Side-chain changes in a nanobody designed against a DUF4177 protein

The target was a DUF4177 domain-containing protein from Chloroflexota, possibly a single domain of the full protein, and the binder was a 121-residue nanobody.

Target sequence: MTKWEYMYAKAYKEKIEEINGKDVGVFKPQGFLGGIMEGQPEVSEFLEKSGQDGWEVVGICPASEGASYWRLILKRPIS

Starting nanobody: QVQLVESGGGSVQAGGSLRLSCAASGVTSSILNMGWFRQAPGKQREFVAAIRRKDGRTYYADSVKGRFTITRDNAKNTMYLQMDSLKPEDTAVYYCNAEALFEAGFVLNYWGQGTQVTVSS

A model of the two together, with the target as the first chain:
Amino acid sequence: MTKWEYMYAKAYKEKIEEINGKDVGVFKPQGFLGGIMEGQPEVSEFLEKSGQDGWEVVGICPASEGASYWRLILKRPIS
Amino acid sequence: QVQLVESGGGSVQAGGSLRLSCAASGVTSSILNMGWFRQAPGKQREFVAAIRRKDGRTYYADSVKGRFTITRDNAKNTMYLQMDSLKPEDTAVYYCNAEALFEAGFVLNYWGQGTQVTVSS
């Protein structure tokens, strides 16, 4: 029987902000507040790269944070 | 997955020193950068210092330059923050951070549980 692993992503509009509950990006120590987070991919880039690693989107849903927030659920066979 | 455990926090008087440690475990070969952030009550989390794994380049917030020194022991997967000339304004919970590669080249942020630093006048 095929076993699956899952990945959860949270997006704001067209940018991926979190994967598996972890913030995405590299902190750059610049700006007035001591820096900004960079390197959050567009959803399209996320899907292309994740697909190359065998991930398939199996669901999307709105997130409770607001109208522009949404989540993606992806799966991949383990064996 | 990367796990981070801070230690070395405590109370000191102004002008004193403390040394924080952050031990990393798990898939530590994926770590690109490690650093320290802090959060005082009622304030937003702010950047303190960071060190790049690749070449050891360091970065500091202006408020700590010349007083704090970040170092890393790659053999022990441990990062240190030497805090000298401490001021009451340095009072905060200090968090260890690691930025690590995830599949498809995405970078994820991992956090420790935090360690309290209290500087009394």
């Amino acid at each position: 029987m095929t076993k699956w692993e899952y990945m959860y992503a949270k997006a704001y509009k067209e940018k991926i902000e979190e994967i598996n509950g972890k913030d995405v990006g590299v902190f750059k120590p610049q700006g007035f507040l001591g820096g900004i987070m960079e390197g959050q991919p567009e959803v399209s880039e996320f899907l292309e790269k994740s697909g190359q690693d065998g991930w398939e989107v199996v669901g999307i849903c709105p997130a409770s944070e607001g109208a522009s927030y949404w989540r993606l659920i992806l799966k991949r066979p383990i064996s | 997955q990367v796990q981070l455990v801070e230690s070395g926090g405590g109370s000191v008087q102004a002008g004193g020193s403390l040394r924080l440690s952050c031990a990393a475990s798990g898939v530590t070969s994926s770590i690109l950068n490690m650093g320290w952030f802090r959060q005082a009550p009622g304030k937003q989390r702010e950047f303190v210092a960071a060190i790049r794994r690749k070449d050891g380049r360091t970065y500091y917030a202006d408020s700590v330059k010349g007083r704090f020194t970040i170092t890393r022991d790659n053999a022990k997967n441990t990062m240190y923050l030497q805090m000298d000339s401490l001021k009451p304004e340095d009072t905060a919970v200090y968090y260890c951070n690691a930025e690590a590669l995830f599949e498809a080249g995405f970078v994820l942020n991992y956090w420790g549980q935090g360690t309290q630093v209290t500087v009394s006048s």

The site comprised strand residues such as M7, I19, V26 and F27, loop residues including K22 to G25 and P29, and a helix bearing F46, K49 and D53. The nanobody met it mainly through CDR3. Numbering is sequential along each chain and follows no antibody scheme. Structures and binding effects were all computed, and experiments might show otherwise. Each variant was made from, and compared with, the best design so far, called the incumbent.

1. R52I+F102D changed CDR2 residue R52, which had no stable contact, and CDR3 residue F102, which rested on target M7 and I19. The variant was predicted to bind far more loosely. It had no reliable pose, plausibly because aspartate put a charge against a hydrophobic patch, although the two changes were not separated.

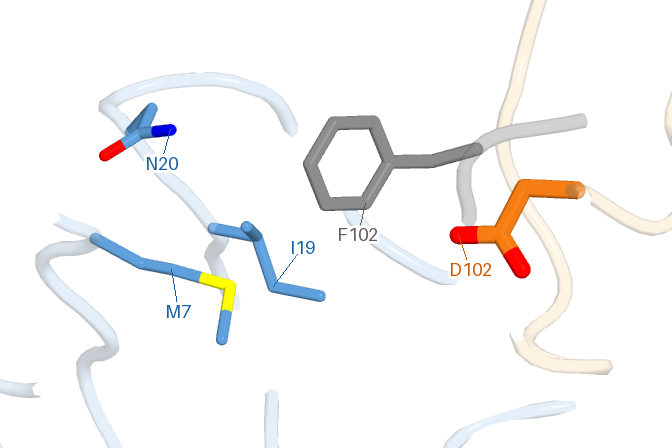
F102D beside target M7, I19 and N20, with the old side chain gray, the new one orange and target residues blue. Here and below, any dashes link polar atoms that lie close in one sampled model; only those that persist from model to model count as bonds in the text.

2. E99M+Y110F altered CDR3, where E99 touched target V26 and hydrogen-bonded to the F27 backbone, and Y110 lay against target K22. The pair was expected to weaken binding. In a shifted pose, M99 met target F27, I36 and M37, F110 stayed on K22, and binder N109 lost its hydrogen bond to the target G25 backbone. The new hydrophobic contacts apparently did not repay the lost polar ones.

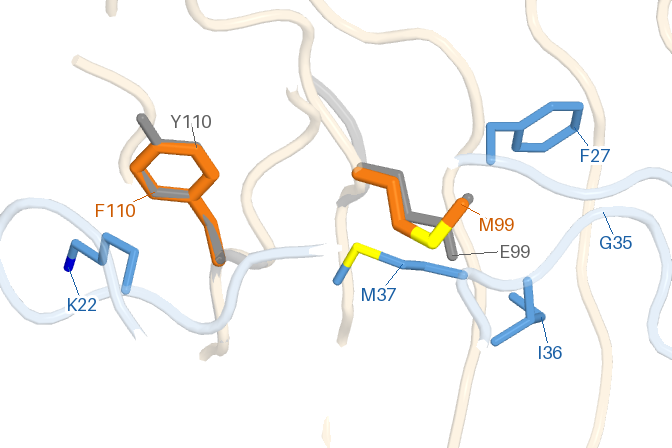
E99M+Y110F near target K22, F27, I36 and M37, with the old binder laid onto the new pose.

3. A104H+L108D replaced two CDR3 residues: A104, which grazed target K49 and D53, and L108, which sat against target I19, K22 and V24. This was a large predicted loss for binding. No dependable complex emerged, and the cost of burying aspartate in place of leucine was a likely contributor.

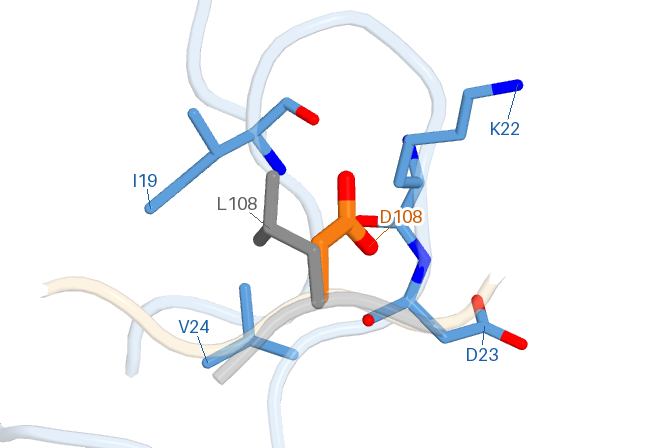
L108D laid onto the earlier pose, near target I19, K22, D23 and V24.

4. L108I+Y110F changed the same leucine and the tyrosine on target K22. The variant showed reduced binding in the model. I108 retained target I19 and K22 but not V24, F110 retained K22, and binder N33 and F37 gained contact with target K28. Either isoleucine's different branching or the missing tyrosine hydroxyl could have been responsible.

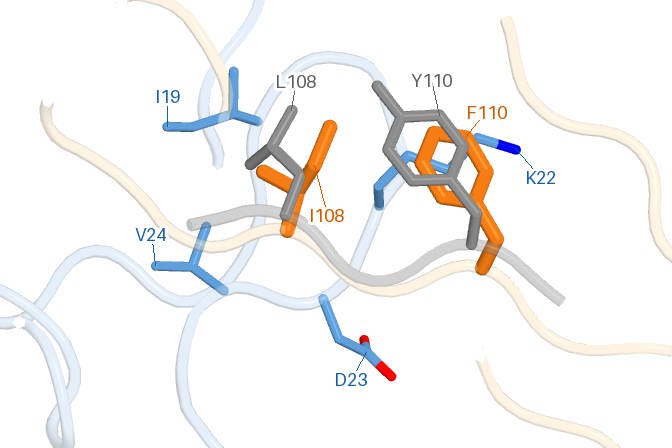
L108I+Y110F beside target I19, K22, D23 and V24.

5. F102L+F106N removed the ring on target M7 and I19, along with CDR3 residue F106, which lay among target I19, P41, F46 and K49. Predicted binding was much looser. The nanobody could not be placed with confidence, perhaps because a small polar amide was a poor match for the largely hydrophobic surroundings of position 106.

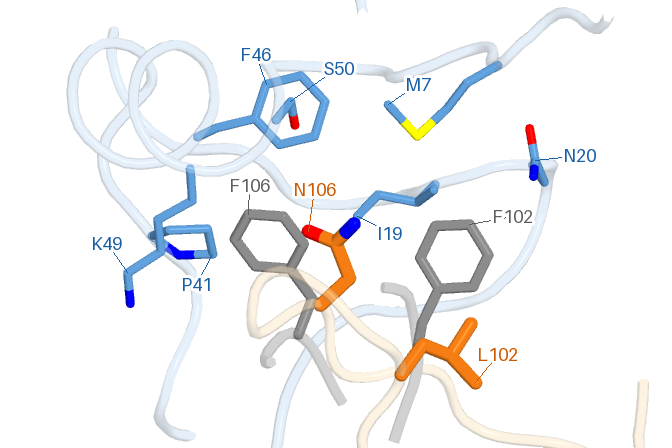
F102L+F106N laid onto the earlier pose, near target M7, I19, P41, F46 and K49.

6. A104R+V107F changed the alanine near target K49 and D53, and CDR3 residue V107, which touched target G25 and V26 and shared a backbone hydrogen bond with G25. The changes were expected to weaken binding greatly. No credible pose remained. A bulky ring may have disrupted the backbone pairing, or arginine may have been repelled by target K49.

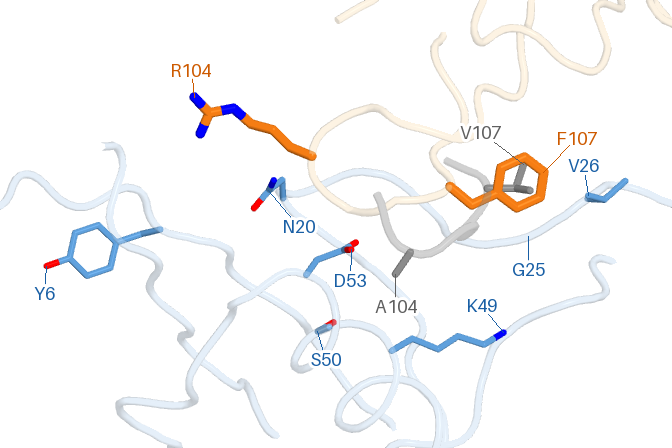
A104R+V107F laid onto the earlier pose, near target G25, V26, K49 and D53.

7. F106R alone replaced the ring among target I19, P41, F46 and K49. It was a large computed loss for binding. The pose became uncertain, suggesting that this mostly nonpolar patch, bordered by a lysine, could not accommodate a long, positively charged side chain.

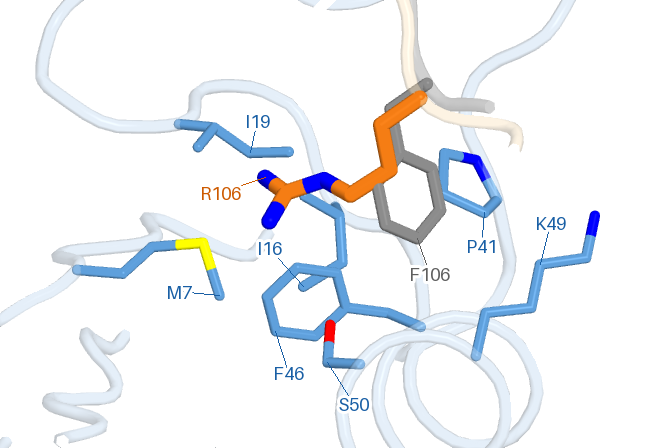
F106R laid onto the earlier pose, near target I19, P41, F46 and K49.

8. F106I+N109Q changed that ring and CDR3 residue N109, which lay against target D23 and hydrogen-bonded to the backbones of D23 and G25. The variant showed improved predicted binding and became the incumbent. I106 contacted target I19, V24 and F46, while binder L108 left I19. Q109 kept the backbone pairing with target D23 and the bond to G25, gave up the side-chain bond to D23, and reached M37. Retained hydrophobicity at 106 and longer reach at 109 could each have helped.

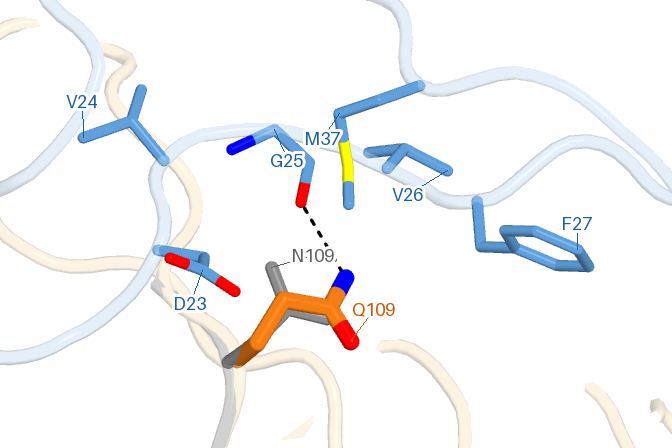
N109Q beside target D23, G25 and M37.

9. K54S+A104W changed CDR2 residue K54, which had no lasting contact, and A104, which now touched target K49. The variant was predicted to bind more tightly, and both changes were carried forward. W104 spread across target M7, F46, K49, S50, D53 and W55, although binder E103 lost its salt bridge to target R76. The broad indole probably covered surface that alanine had left exposed.

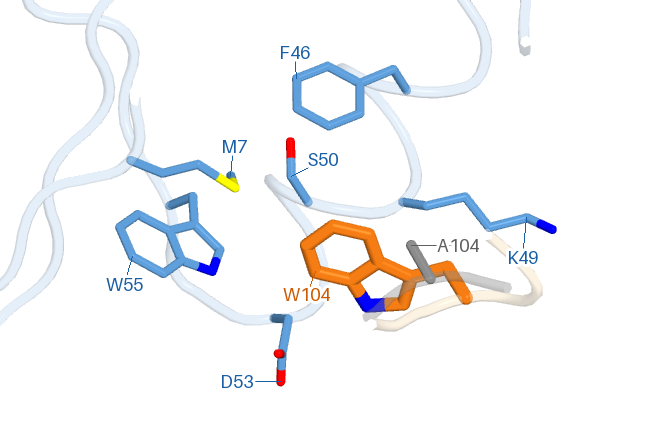
A104W beside target M7, F46, K49, S50, D53 and W55.

10. R57I replaced a CDR2 arginine that made no consistent contact with the target. It was a predicted gain for binding and joined the incumbent. I57 made no consistent contact either, so the contacts did not explain the result.

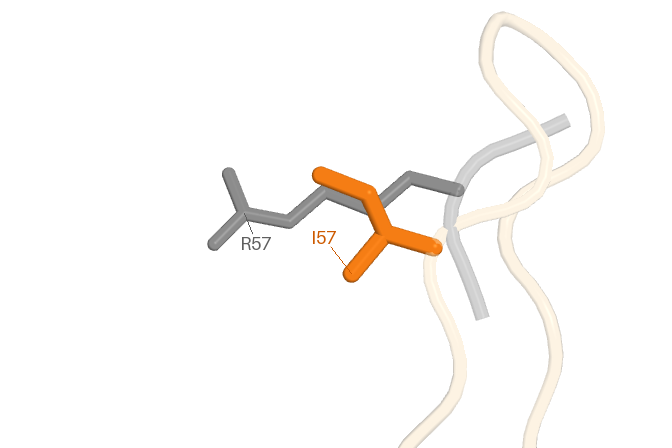
R57I, with no target residue close enough to be drawn.

11. N33K+Y59F changed a CDR1 and a CDR2 residue, neither in steady contact with the target in the incumbent. The pair was expected to leave binding about unchanged and was not retained. K33 hydrogen-bonded to the target F27 backbone and F59 met target P29. These additions may have been too peripheral to matter, or offset by the cost of desolvating lysine.

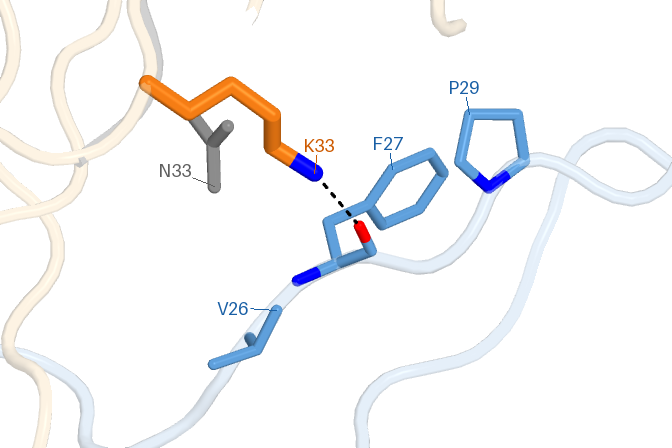
N33K beside target V26, F27 and P29.

12. Y59S+F102L changed the same CDR2 tyrosine and the phenylalanine on target M7 and I19. The variant showed sharply reduced binding in the model. It lacked a reliable pose, as had the earlier variant containing F102L, which suggested that leucine could not replace the ring, although Y59S might also have contributed.

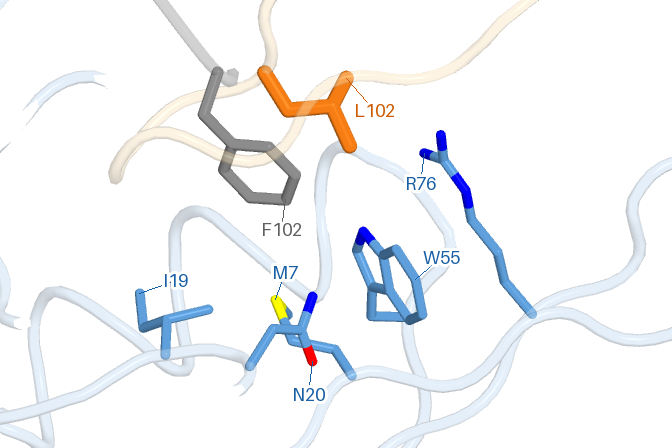
F102L near target M7, I19, N20, W55 and R76.

13. F102I+V107G altered that phenylalanine and the valine against target G25 and V26. Binding was predicted to be far looser. No convincing placement was found. Isoleucine may have covered the patch less well than a flat ring, while glycine would have removed side-chain packing and made the paired backbone more flexible.

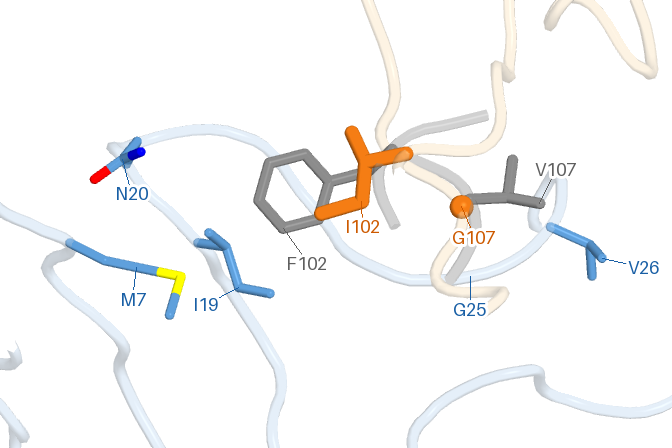
F102I+V107G near target M7, I19, G25 and V26.

14. W104S alone removed the indole spanning target M7, F46, K49, S50, D53 and W55. It was a large predicted loss for binding. S104 touched only target K49 and hydrogen-bonded to D53. Binder E103 regained its salt bridge to target R76, while binder I106 lost a contact it had acquired with target P41. The polar gains apparently could not replace broad packing, which supported tryptophan as the main source of the improvement in variant 9.

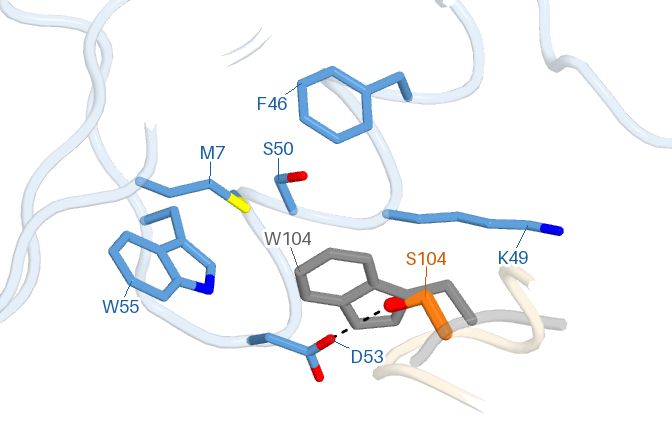
W104S beside target M7, F46, K49, S50, D53 and W55.

15. E99V+L108V changed the glutamate that touched target V26 and bonded to the F27 backbone, and the leucine now on target K22 and V24. The pair was expected to weaken binding severely. The pose was unresolved, possibly because valine could neither supply a side-chain hydrogen bond at 99 nor match leucine's reach at 108.

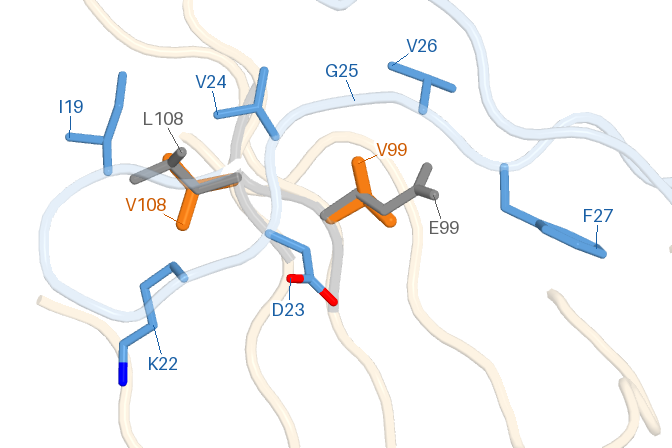
E99V+L108V laid onto the earlier pose, near target K22, V24, V26 and F27.

16. Y59F+L108D changed the CDR2 tyrosine that lacked a stable contact and the leucine on target K22 and V24. The variant showed greatly reduced predicted binding, with no trustworthy pose. Because Y59F had been tolerated alongside N33K, the aspartate was the likelier cause, presumably through loss of nonpolar packing.

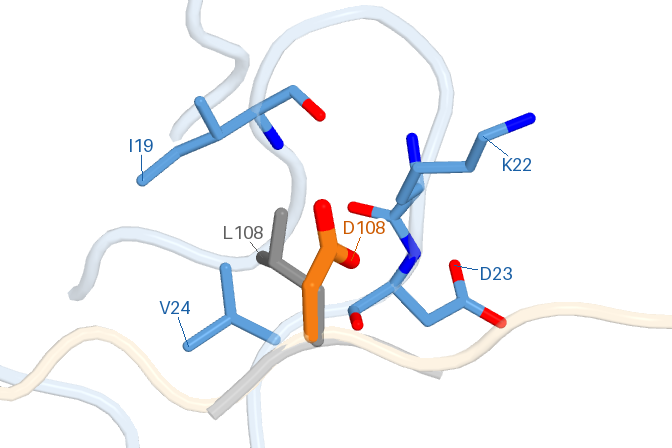
L108D laid onto the earlier pose, near target I19, K22, D23 and V24.

The best design was variant 10, carrying K54S+R57I+A104W+F106I+N109Q. It was predicted to bind far better than the starting nanobody, and its interface was modelled with confidence.

Final nanobody: QVQLVESGGGSVQAGGSLRLSCAASGVTSSILNMGWFRQAPGKQREFVAAIRRSDGITYYADSVKGRFTITRDNAKNTMYLQMDSLKPEDTAVYYCNAEALFEWGIVLQYWGQGTQVTVSS

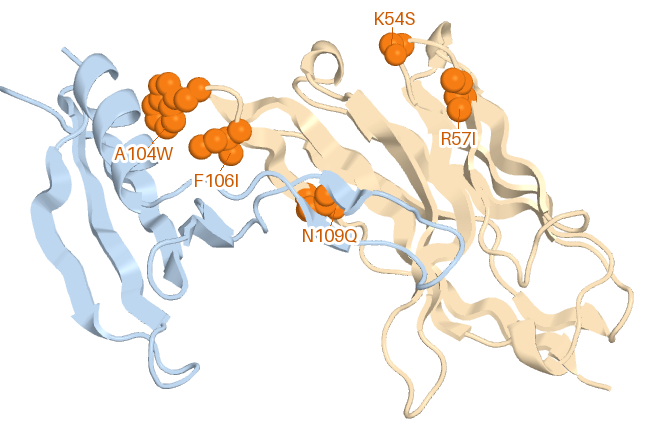
The final complex, with the target pale blue, the binder pale orange and side chains that differ from the start shown as orange spheres.

The predictions favored a binder whose CDR3 presented hydrophobic side chains of particular shapes. The clearest cases were tryptophan at 104, covering the target helix, M7 and W55, and a nonpolar residue such as isoleucine at 106, against target I19 and F46. On the evidence of paired changes, they also favored phenylalanine at 102 on target M7 and I19, valine at 107 on G25 and V26, leucine at 108 on K22 and V24, and possibly tyrosine at 110 on K22. Binder E99, V107 and Q109 supplied hydrogen bonds to the target backbone, while framework F37 and F47 covered target F27. Isoleucine at 57 was favored without an evident contact.

The predictions disfavored charged or polar replacements at 102, 106 and 108, and serine at 104. Variants with aliphatic residues at 102, glycine or phenylalanine at 107, beta-branched residues at 108 or nonpolar residues at 99 also fared worse in the model, although none of those changes was tested alone.